# Fitting a nanobody to an arginine-rich surface

Arginine offers a binding partner a positive charge, several hydrogen-bond donors and a flat face for nonpolar contact. A surface crowded with arginines therefore poses a choice at each position: a binder can answer with an acid, an aromatic ring or a simple aliphatic group. The target here, a phosphotyrosine protein phosphatase I domain-containing protein from Streptomyces, presents such a surface, interspersed with prolines, acids and a histidine.

Target sequence: MTAFEVLFVCTGNRHRSPVAERLLAAALPEPDFHVRSAGTEARPAPLDAVTRAIIAELGAEAGDFTARRLRAGHVERADLVLGLERCHRDAAVRLPWCPRRCRR

Starting nanobody sequence: QVQLVETGGGLVQAGGSLRLSCAASGNNYIIFSMGWYRQAPGKQRELVAAIDDDGDIYYADSVQGRFTISRDNAKNAVYLQMNSLTPEDTAVYFCNAEAQGIDDPSDYDDYWGQGTQVTVSS

The predicted pose of the binder on its target:
Amino acid sequence: MTAFEVLFVCTGNRHRSPVAERLLAAALPEPDFHVRSAGTEARPAPLDAVTRAIIAELGAEAGDFTARRLRAGHVERADLVLGLERCHRDAAVRLPWCPRRCRR
Amino acid sequence: QVQLVETGGGLVQAGGSLRLSCAASGNNYIIFSMGWYRQAPGKQRELVAAIDDDGDIYYADSVQGRFTISRDNAKNAVYLQMNSLTPEDTAVYFCNAEAQGIDDPSDYDDYWGQGTQVTVSS
């Protein structure tokens, strides 16, 4: 049985999409659901203290987090992709085919 | 599944250096980002440094200028050169990697090493 995967997308993956990710993950029963996030222009970075505080105030755990660049693999894995602005949805649907090769 | 194997931890005097290594074992995966977290006693685990497959790098302010992260894409390995160590750098250091299966893109996850102890004595 595979988990239902939700992917939130924003620009930096530093504020809105991590908050959405952590809140929804706290609300959904595991192991049936996985919630992740990515950013169209993200570079590696932790959540800042303000973002962590917001997550905690809303009753979720910030935990270990590194901002991640949106990849075709994120979209392909996801069962539901939620752009937090129209341009984020457009970027998600326009990602090039996942750059993978069969290597066996 | 990807397994992360960490080496290089240990005991060192303040001012000294250590080099941590972490290699992702397991074939047939693409490794997007790799990095190092650390957890000191009584503190939350914090991101120390990270490098993604585009070469973008992050350093925590507390280690900027003293630590250097690098990766070897052929070996799927990440390294952390730690110079000018102080007792405040004492922690368990964890390797982390974001990986996806080449033949199964839905095989995607964040992987963690077991942790390696770094102890800096004064």
């Amino acid at each position: 049985m595979t988990a239902f995967e939700v992917l939130f997308v924003c620009t930096g993956n530093r504020h809105r999409s991590p908050v959405a990710e952590r809140l929804l993950a706290a609300a959904l029963p595991e192991p049936d659901f996985h919630v992740r996030s990515a950013g169209t222009e993200a570079r590696p970075a932790p959540l800042d203290a303000v973002t962590r505080a917001i997550i905690a105030e809303l009753g979720a755990e910030a935990g270990d987090f590194t901002a991640r660049r949106l990849r075709a693999g994120h979209v392909e894995r996801a069962d539901l992709v939620l752009g937090l602005e129209r341009c984020h949805r457009d970027a998600a649907v326009r990602l090039p085919w996942c750059p993978r090769r069969c290597r066996r | 599944q990807v397994q992360l194997v960490e080496t290089g931890g240990g005991l060192v005097q303040a001012g000294g250096s250590l080099r941590l290594s972490c290699a992702a074992s397991g074939n047939n995966y693409i490794i997007f980002s790799m990095g190092w977290y650390r957890q000191a006693p009584g503190k939350q685990r914090e991101l120390v440094a990270a490098i993604d497959d585009d070469g973008d790098i992050y350093y925590a302010d507390s280690v900027q200028g003293r630590f250097t992260i690098s990766r070897d894409n052929a070996k799927n390995a990440v390294y952390l050169q730690m110079n000018s160590l102080t007792p405040e750098d004492t922690a368990v250091y964890f390797c982390n990697a974001e990986a996806q299966g080449i033949d199964d893109p839905s095989d995607y996850d964040d992987y963690w090493g077991q942790g390696t102890q770094v102890t800096v004595s004064s």

Residues are numbered sequentially along each chain, not by an antibody scheme. All structures and changes in binding described here are computed predictions rather than measurements.

At the start, the nanobody's CDR2 loop faces the target's Arg43 to Pro46, Arg69 and Arg71. Its framework meets the target's Asp64 to Thr66, while CDR3 reaches the target's Arg36, Arg68 and the helix bearing His74 and Arg77. Each trial mutates the best design so far and is judged against it.

## Trial 1: Phe32Leu/Ser33Gly/Ser106Tyr/Asp110Trp

Phe32Leu/Ser33Gly/Ser106Tyr/Asp110Trp is predicted to be favorable for binding. In CDR3, Ser106 offers only a backbone hydrogen bond to the target's Arg77, whereas tyrosine lies against Thr2 and Arg77 and hydrogen-bonds to Asp79. Trp110 gives up the aspartate's salt bridges and merely brushes the target's Arg36 and Arg68. In CDR1, Leu32 trades contact with the target's Arg71 for a light touch on His74, and position 33 stays uninvolved. The tyrosine's larger footprint may outweigh the losses, although this trial cannot apportion credit. All four mutations are carried forward.

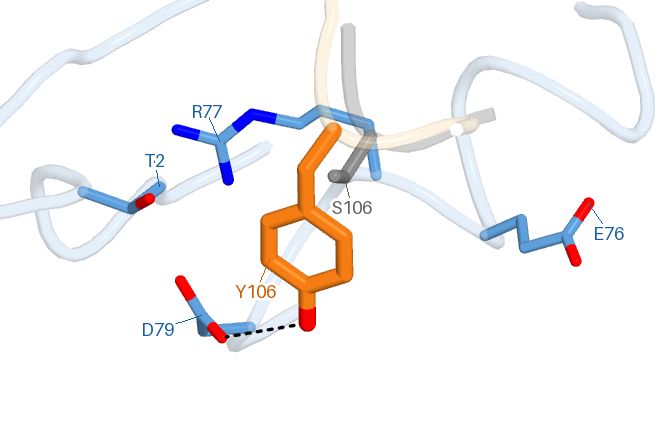
Ser106Tyr beside the target's Thr2, Glu76, Arg77 and Asp79, with the old side chain gray, the new one orange and target residues blue. Each close-up shows one of several predicted models, with close polar atoms joined by dashes; some don't hold up in repeat predictions, and the text doesn't count them.

## Trial 2: Tyr108Thr

Evaluating Tyr108Thr suggests poorer binding in the model. This CDR3 tyrosine rests against the target's Arg36, His74 and Arg77 and hydrogen-bonds to Arg68. Threonine only grazes Arg36 and Arg77, and the binder's Gln100 and Pro105 lose their contacts with the target helix. Threonine keeps a hydroxyl but probably lacks the reach and surface to span this site. Tyr108 stays.

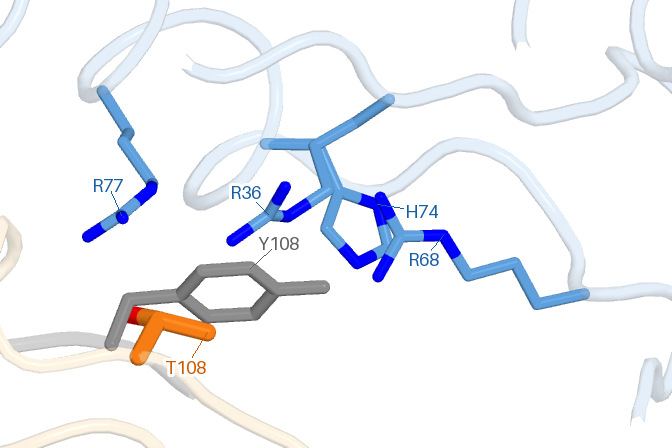
Tyr108Thr among the target's Arg36, Arg68, His74 and Arg77.

## Trial 3: Asp53Asn/Asp56Glu/Glu98Pro/Trp110Ile

The predicted effect of Asp53Asn/Asp56Glu/Glu98Pro/Trp110Ile on binding is a large reduction. No reliable complex emerges, so only the old contacts can be read. Asp53 and Asp56 pair with the target's Arg71 and Arg43, and Glu98 links Arg68 and His74. Proline can supply neither of Glu98's interactions and may distort CDR3, but its share of the damage is unknown. The set is discarded.

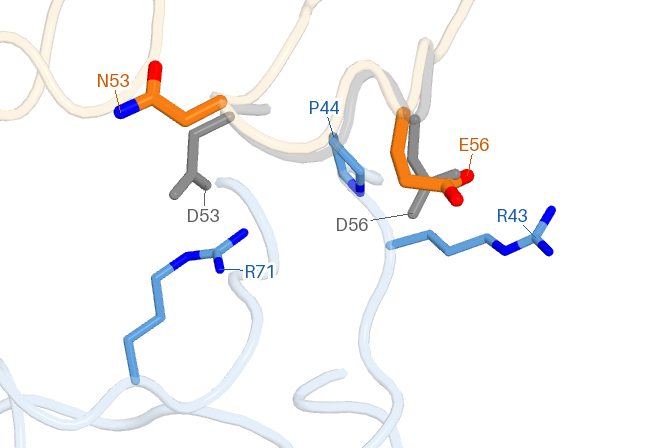
Asp56Glu and Asp53Asn with the target's Arg43, Pro44 and Arg71.

## Trial 4: Asp52Thr/Tyr58Arg/Tyr106Ile/Tyr108Trp

Asp52Thr/Tyr58Arg/Tyr106Ile/Tyr108Trp makes predicted binding much weaker. The variant's placement is too uncertain to assign contacts. Before mutation, Asp52 touches the target's Pro44 and Tyr58 covers Pro44, Ala45 and Pro46. Aromatic rings stack well against proline, whereas arginine brings positive charge toward an already basic region. With both CDR3 tyrosines also replaced, the cause remains open, and nothing is kept.

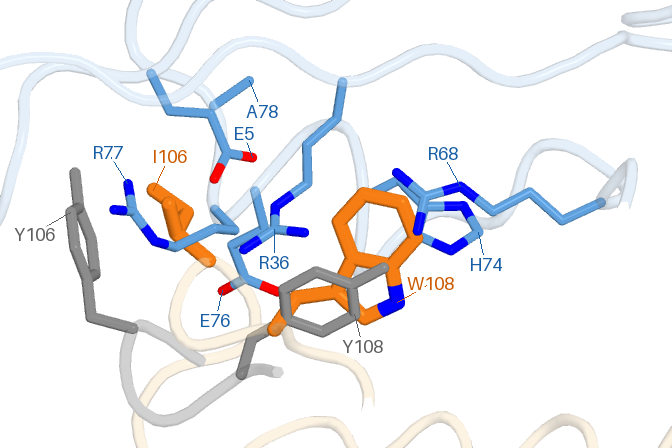
Tyr108Trp and Tyr106Ile, laid onto the earlier pose, near the target's Arg36, Arg68, His74 and Arg77.

## Trial 5: Asp52Ser/Asp54Trp/Gln100Asn/Tyr106Phe

Checked computationally, Asp52Ser/Asp54Trp/Gln100Asn/Tyr106Phe looks like a major downgrade. Again the binding geometry is unresolved. Tryptophan removes the charge that pairs Asp54 with the target's Arg69 and Arg71, asparagine shortens the side chain that reaches the Gly73 backbone, and phenylalanine lacks a hydroxyl for Asp79. Any of these, or the change beside the target's Pro44, could contribute. The set is dropped.

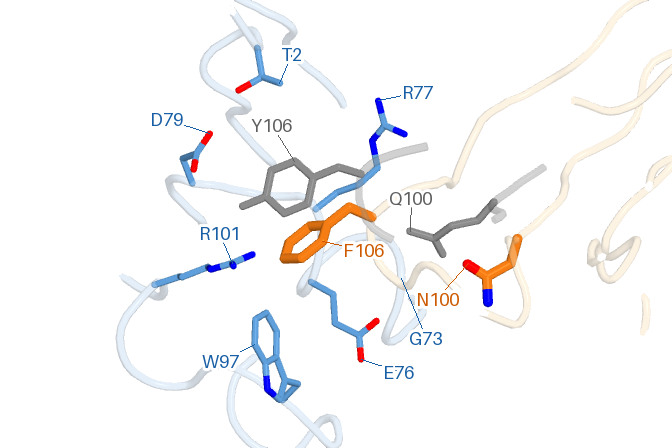
Tyr106Phe and Gln100Asn near the target's Thr2, Gly73, Arg77 and Asp79.

## Trial 6: Asp53Ala

Asp53Ala is computed to be favorable for binding. This CDR2 aspartate forms a salt bridge with the target's Arg71, which alanine scarcely reaches. Elsewhere, the binder's Tyr106 settles against the target's Asp79. One interpretation is that the bridge is redundant: the binder's Asp54 already engages Arg71, and another carboxylate must shed water and sit among like charges. Ala53 is carried forward.

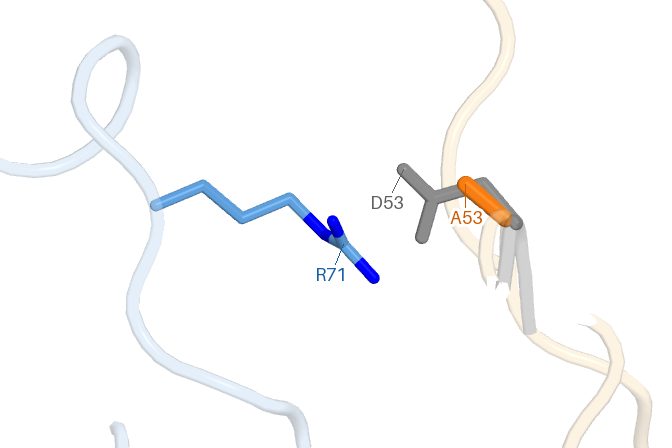
Asp53Ala next to the target's Arg71.

## Trial 7: Asp103Arg

Modelling Asp103Arg suggests essentially unchanged binding. Neither side chain at this CDR3 position makes lasting contact with the target, which may explain why charge reversal is tolerated. The binder's Glu98 and Tyr108 lose polar links to the target's Arg68, while its Trp110 and Tyr106 gain contacts with Arg68 and Arg77, respectively. Asp103 is retained.

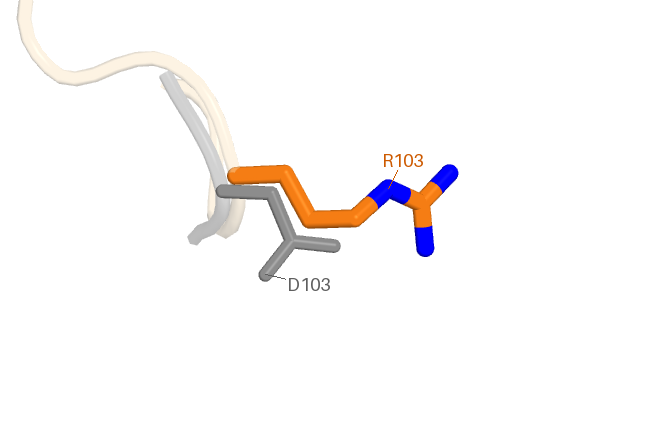
Asp103Arg, with no target residue close enough to draw.

## Trial 8: Asp52Tyr/Glu98Asn/Tyr106Phe/Tyr108Phe

The effect of Asp52Tyr/Glu98Asn/Tyr106Phe/Tyr108Phe, judged against the best design so far, is a steep fall in predicted binding. No trustworthy arrangement is found. The mutations add bulk beside the target's Pro44, remove the acid facing Arg68, and strip the hydroxyls from tyrosines that bond to Asp79 and Arg68. Lost polar pairing is a plausible but unisolated cause. None is adopted.

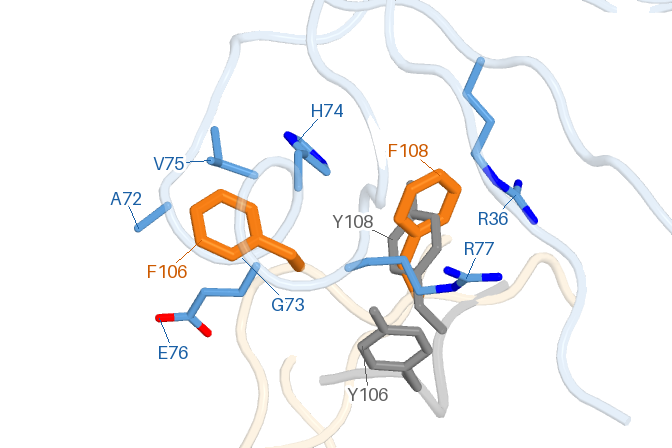
Tyr108Phe and Tyr106Phe, laid onto the earlier pose, near the target's Arg36, His74, Glu76 and Arg77.

## Trial 9: Asp56Leu

Asp56Leu leaves predicted binding about the same. The CDR2 aspartate both touches the target's Arg43 and pairs with its charge; leucine keeps only the touch. Nonpolar contact with the arginine side chain apparently serves about as well as the salt bridge. With no gain, Asp56 stays.

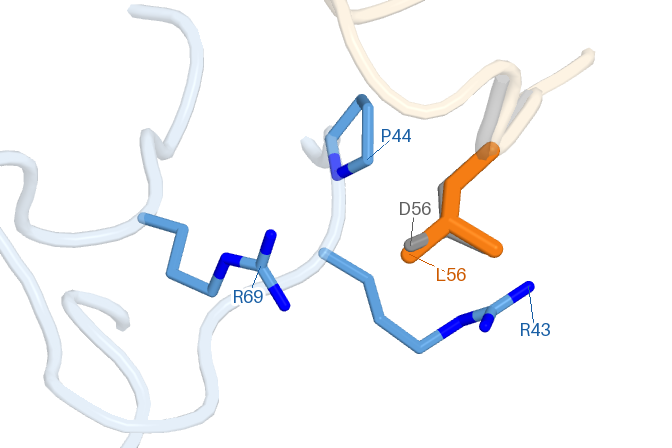
Asp56Leu near the target's Arg43, Pro44 and Arg69.

## Trial 10: Tyr106Ser

In the calculation, Tyr106Ser looks like a downgrade. Restoring serine gives up the ring's contacts with the target's Thr2, Arg77 and Asp79, including the hydrogen bond to Asp79, and leaves a backbone bond to Arg77. This reversion isolates one mutation from the first trial and supports a real contribution from tyrosine, probably through its larger surface. Tyr106 is kept.

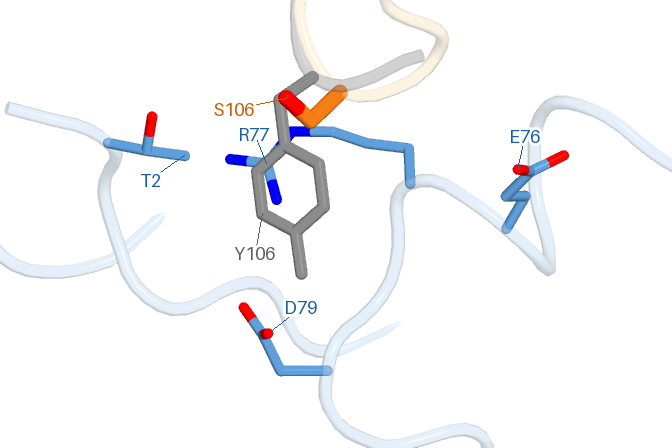
Tyr106Ser with the target's Thr2, Glu76, Arg77 and Asp79.

## Trial 11: Tyr29Phe/Ala53Asp

Tyr29Phe/Ala53Asp is predicted to be unfavorable for binding. Position 29 in CDR1 stays clear of the target with either ring. Asp53 recovers its salt bridge to the target's Arg71, while the binder's Tyr106 no longer lies against Asp79. Since this reverses the gain in trial 6, the aspartate is the likelier cause. Neither mutation is retained.

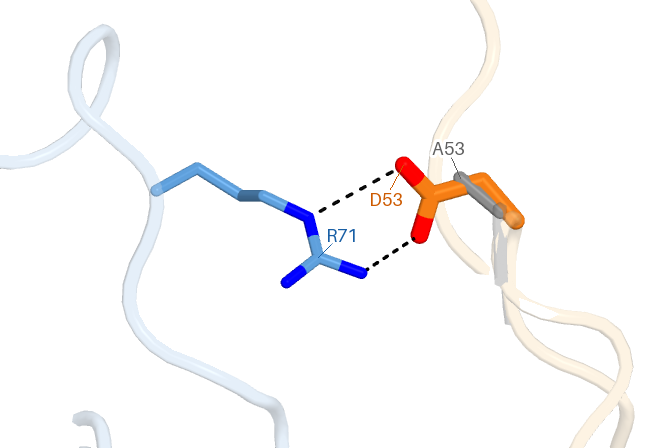
Ala53Asp facing the target's Arg71.

## Trial 12: Ala53Ile/Asp56Arg/Tyr58Glu/Tyr106Phe

Evaluating Ala53Ile/Asp56Arg/Tyr58Glu/Tyr106Phe suggests poorer binding in the model. The nanobody also docks differently. Ile53 loses touch with the target, Arg56 sits near the like-charged Arg69, and Glu58 exchanges the proline patch for a salt bridge to Arg43. Phe106 moves against the target's Leu7, Arg36, Arg68, His74 and Arg77. Repulsion and lost proline stacking may outweigh these new contacts. The set is rejected.

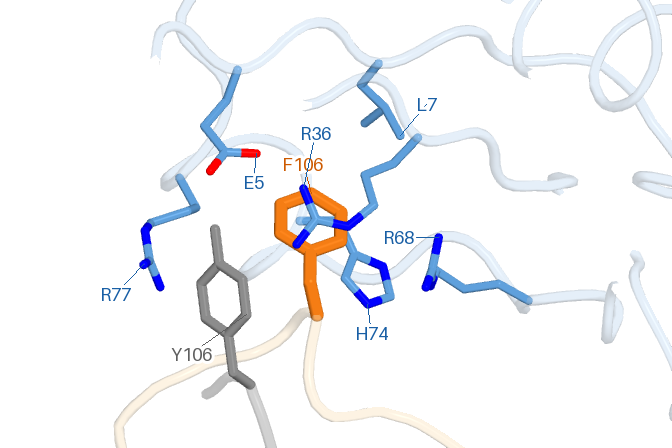
Tyr106Phe, with the old binder laid onto the new pose, near the target's Leu7, Arg36, Arg68, His74 and Arg77.

## Trial 13: Ala53Asp/Tyr106Ser

The computed effect of Ala53Asp/Tyr106Ser on binding is a large reduction. Asp53 again pairs with the target's Arg71, but Ser106 only skims Glu76 and Arg77. The binder's Gln100 and Tyr108 also ease away from the target's Gly73 and Arg36. Each residue has already proved the less favored in a single-mutation comparison, and their costs appear to accumulate. Both reversions are discarded.

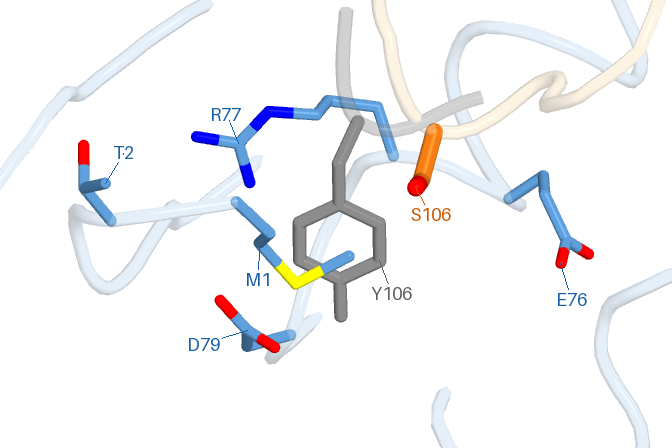
Tyr106Ser near the target's Met1, Thr2, Glu76, Arg77 and Asp79.

## Trial 14: Leu32Asn/Asp52Glu

Leu32Asn/Asp52Glu is expected to make binding much weaker. Asn32 lies closer against the target's Arg71 than leucine does, and Glu52 keeps contact with Pro44 while adding a salt bridge to Arg71. Farther away, however, the binder's Tyr106 loses the target's Asp79 and its Tyr108 loses Arg36. Local gains may come at the price of a poorer CDR3 fit. The pair is dropped.

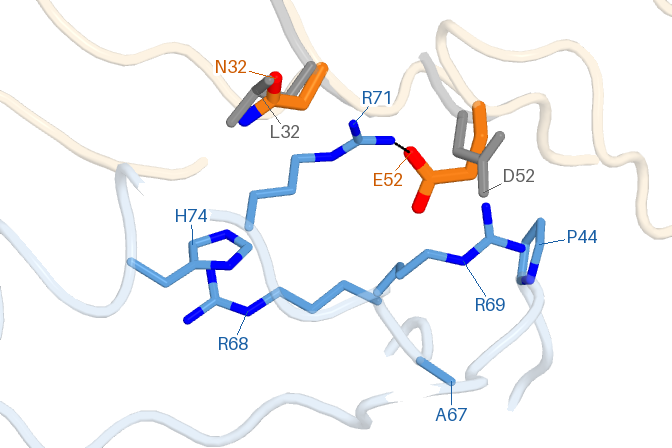
Asp52Glu and Leu32Asn near the target's Pro44, Arg69, Arg71 and His74.

## Trial 15: Leu32Glu/Asp52Gln/Pro105Trp/Tyr108Asp

Checked computationally, Leu32Glu/Asp52Gln/Pro105Trp/Tyr108Asp looks like a severe downgrade. Glu32 and Gln52 gain polar links to the target's Arg71, but Trp105 loses proline's contact with Glu76. Asp108 pairs with the target's Arg77, yet abandons His74 and Arg68 and approaches the like-charged Glu5. An acid may suit this mixed-charge site poorly, though the other mutations cloud that inference. Nothing is kept.

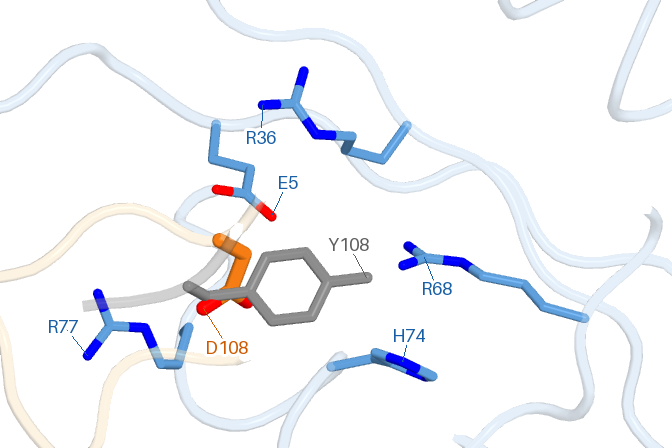
Tyr108Asp among the target's Glu5, Arg36, Arg68, His74 and Arg77.

## Trial 16: Tyr58Asp/Pro105Lys/Tyr106Arg/Asp109Glu

Tyr58Asp/Pro105Lys/Tyr106Arg/Asp109Glu is predicted to be strongly unfavorable for binding. The model yields no dependable complex. The mutations remove the ring covering the target's prolines, put positive charges at positions near Arg77, and lengthen the acid paired with Arg36. Lost packing and repulsion are both possible explanations. The set is not adopted.

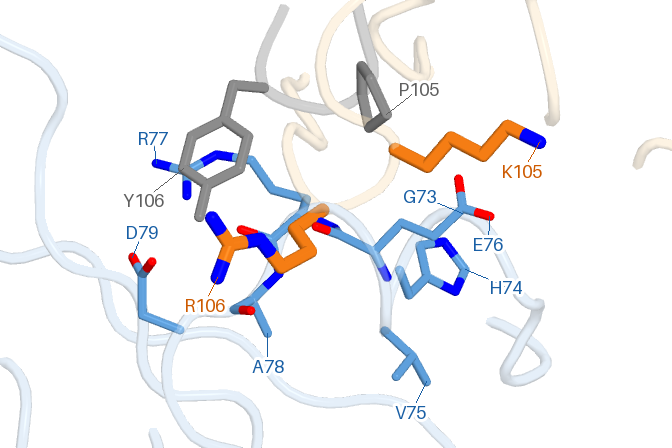
Tyr106Arg and Pro105Lys, laid onto the earlier pose, near the target's His74, Glu76, Arg77 and Asp79.

## Trial 17: Tyr29Phe/Asp104Leu

Modelling Tyr29Phe/Asp104Leu suggests better binding. Neither position, in CDR1 and CDR3 respectively, holds onto the target before or after mutation, so direct contacts do not explain the gain. The binder's Leu32, Asp52 and Glu98 gain contacts with the target's His74, Arg71 and Arg68, respectively, while its Tyr106 leaves Thr2 and Arg77. A change in loop shape may be responsible, but neither mutation is tested alone. Both are carried forward.

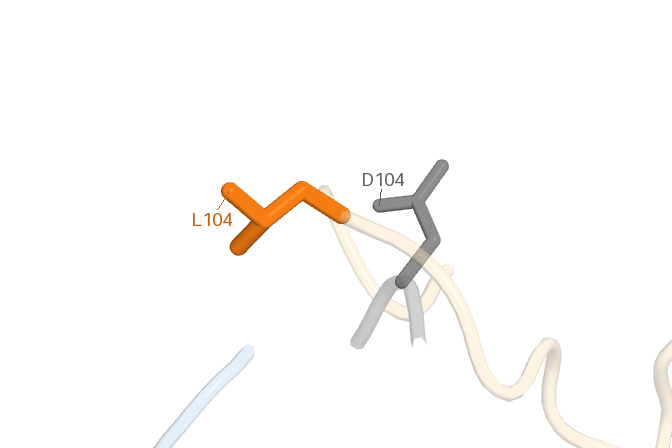
Asp104Leu, with no target residue near enough to draw.

## The resulting design

The best design overall carries Tyr29Phe/Phe32Leu/Ser33Gly/Asp53Ala/Asp104Leu/Ser106Tyr/Asp110Trp. It is predicted to bind far better than the starting nanobody, with a confidently modelled interface.

Final sequence: QVQLVETGGGLVQAGGSLRLSCAASGNNFIILGMGWYRQAPGKQRELVAAIDADGDIYYADSVQGRFTISRDNAKNAVYLQMNSLTPEDTAVYFCNAEAQGIDLPYDYDWYWGQGTQVTVSS

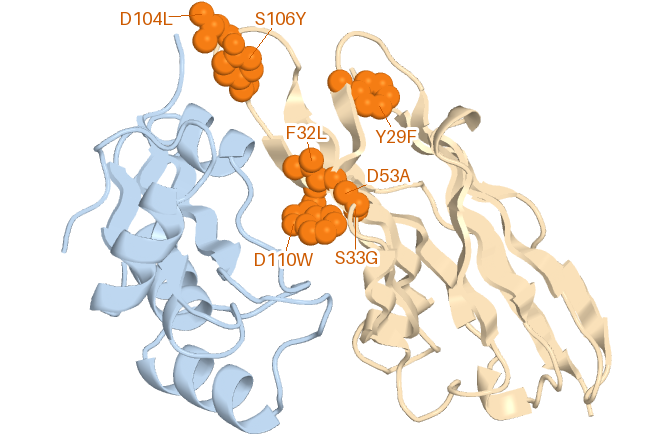
The final complex, with the target pale blue, the binder pale orange and side chains that differ from the start as orange spheres.

## What this target wants from a binder

The predictions favor aromatic side chains in CDR3. Tyrosine outperforms a small polar residue at both 106 and 108. In the final model, the binder's Tyr108 spans the target's Glu5, Arg36, Arg68, His74 and Arg77, while its Tyr106 rests on Glu76, so the partners of that ring can shift.

Other positions are supported by their modelled contacts rather than by isolated tests. The binder's Tyr58 and Leu47 cover the target's proline-rich loop, and its framework Tyr37, Arg45 and Trp112 hold Asp64. Acids meet the target's arginines: Asp52 and Asp54 at Arg71, Glu98 at Arg68, Asp107 at Arg77 and Asp109 at Arg36.

More salt bridges are not automatically better. The predictions prefer alanine to aspartate at binder position 53 and accept leucine at 56. They argue against shrinking the CDR3 tyrosines and, less certainly, against replacing Tyr58 or Glu98, putting polar residues at 32 while altering Asp52, or placing positive charges beside the target's arginines.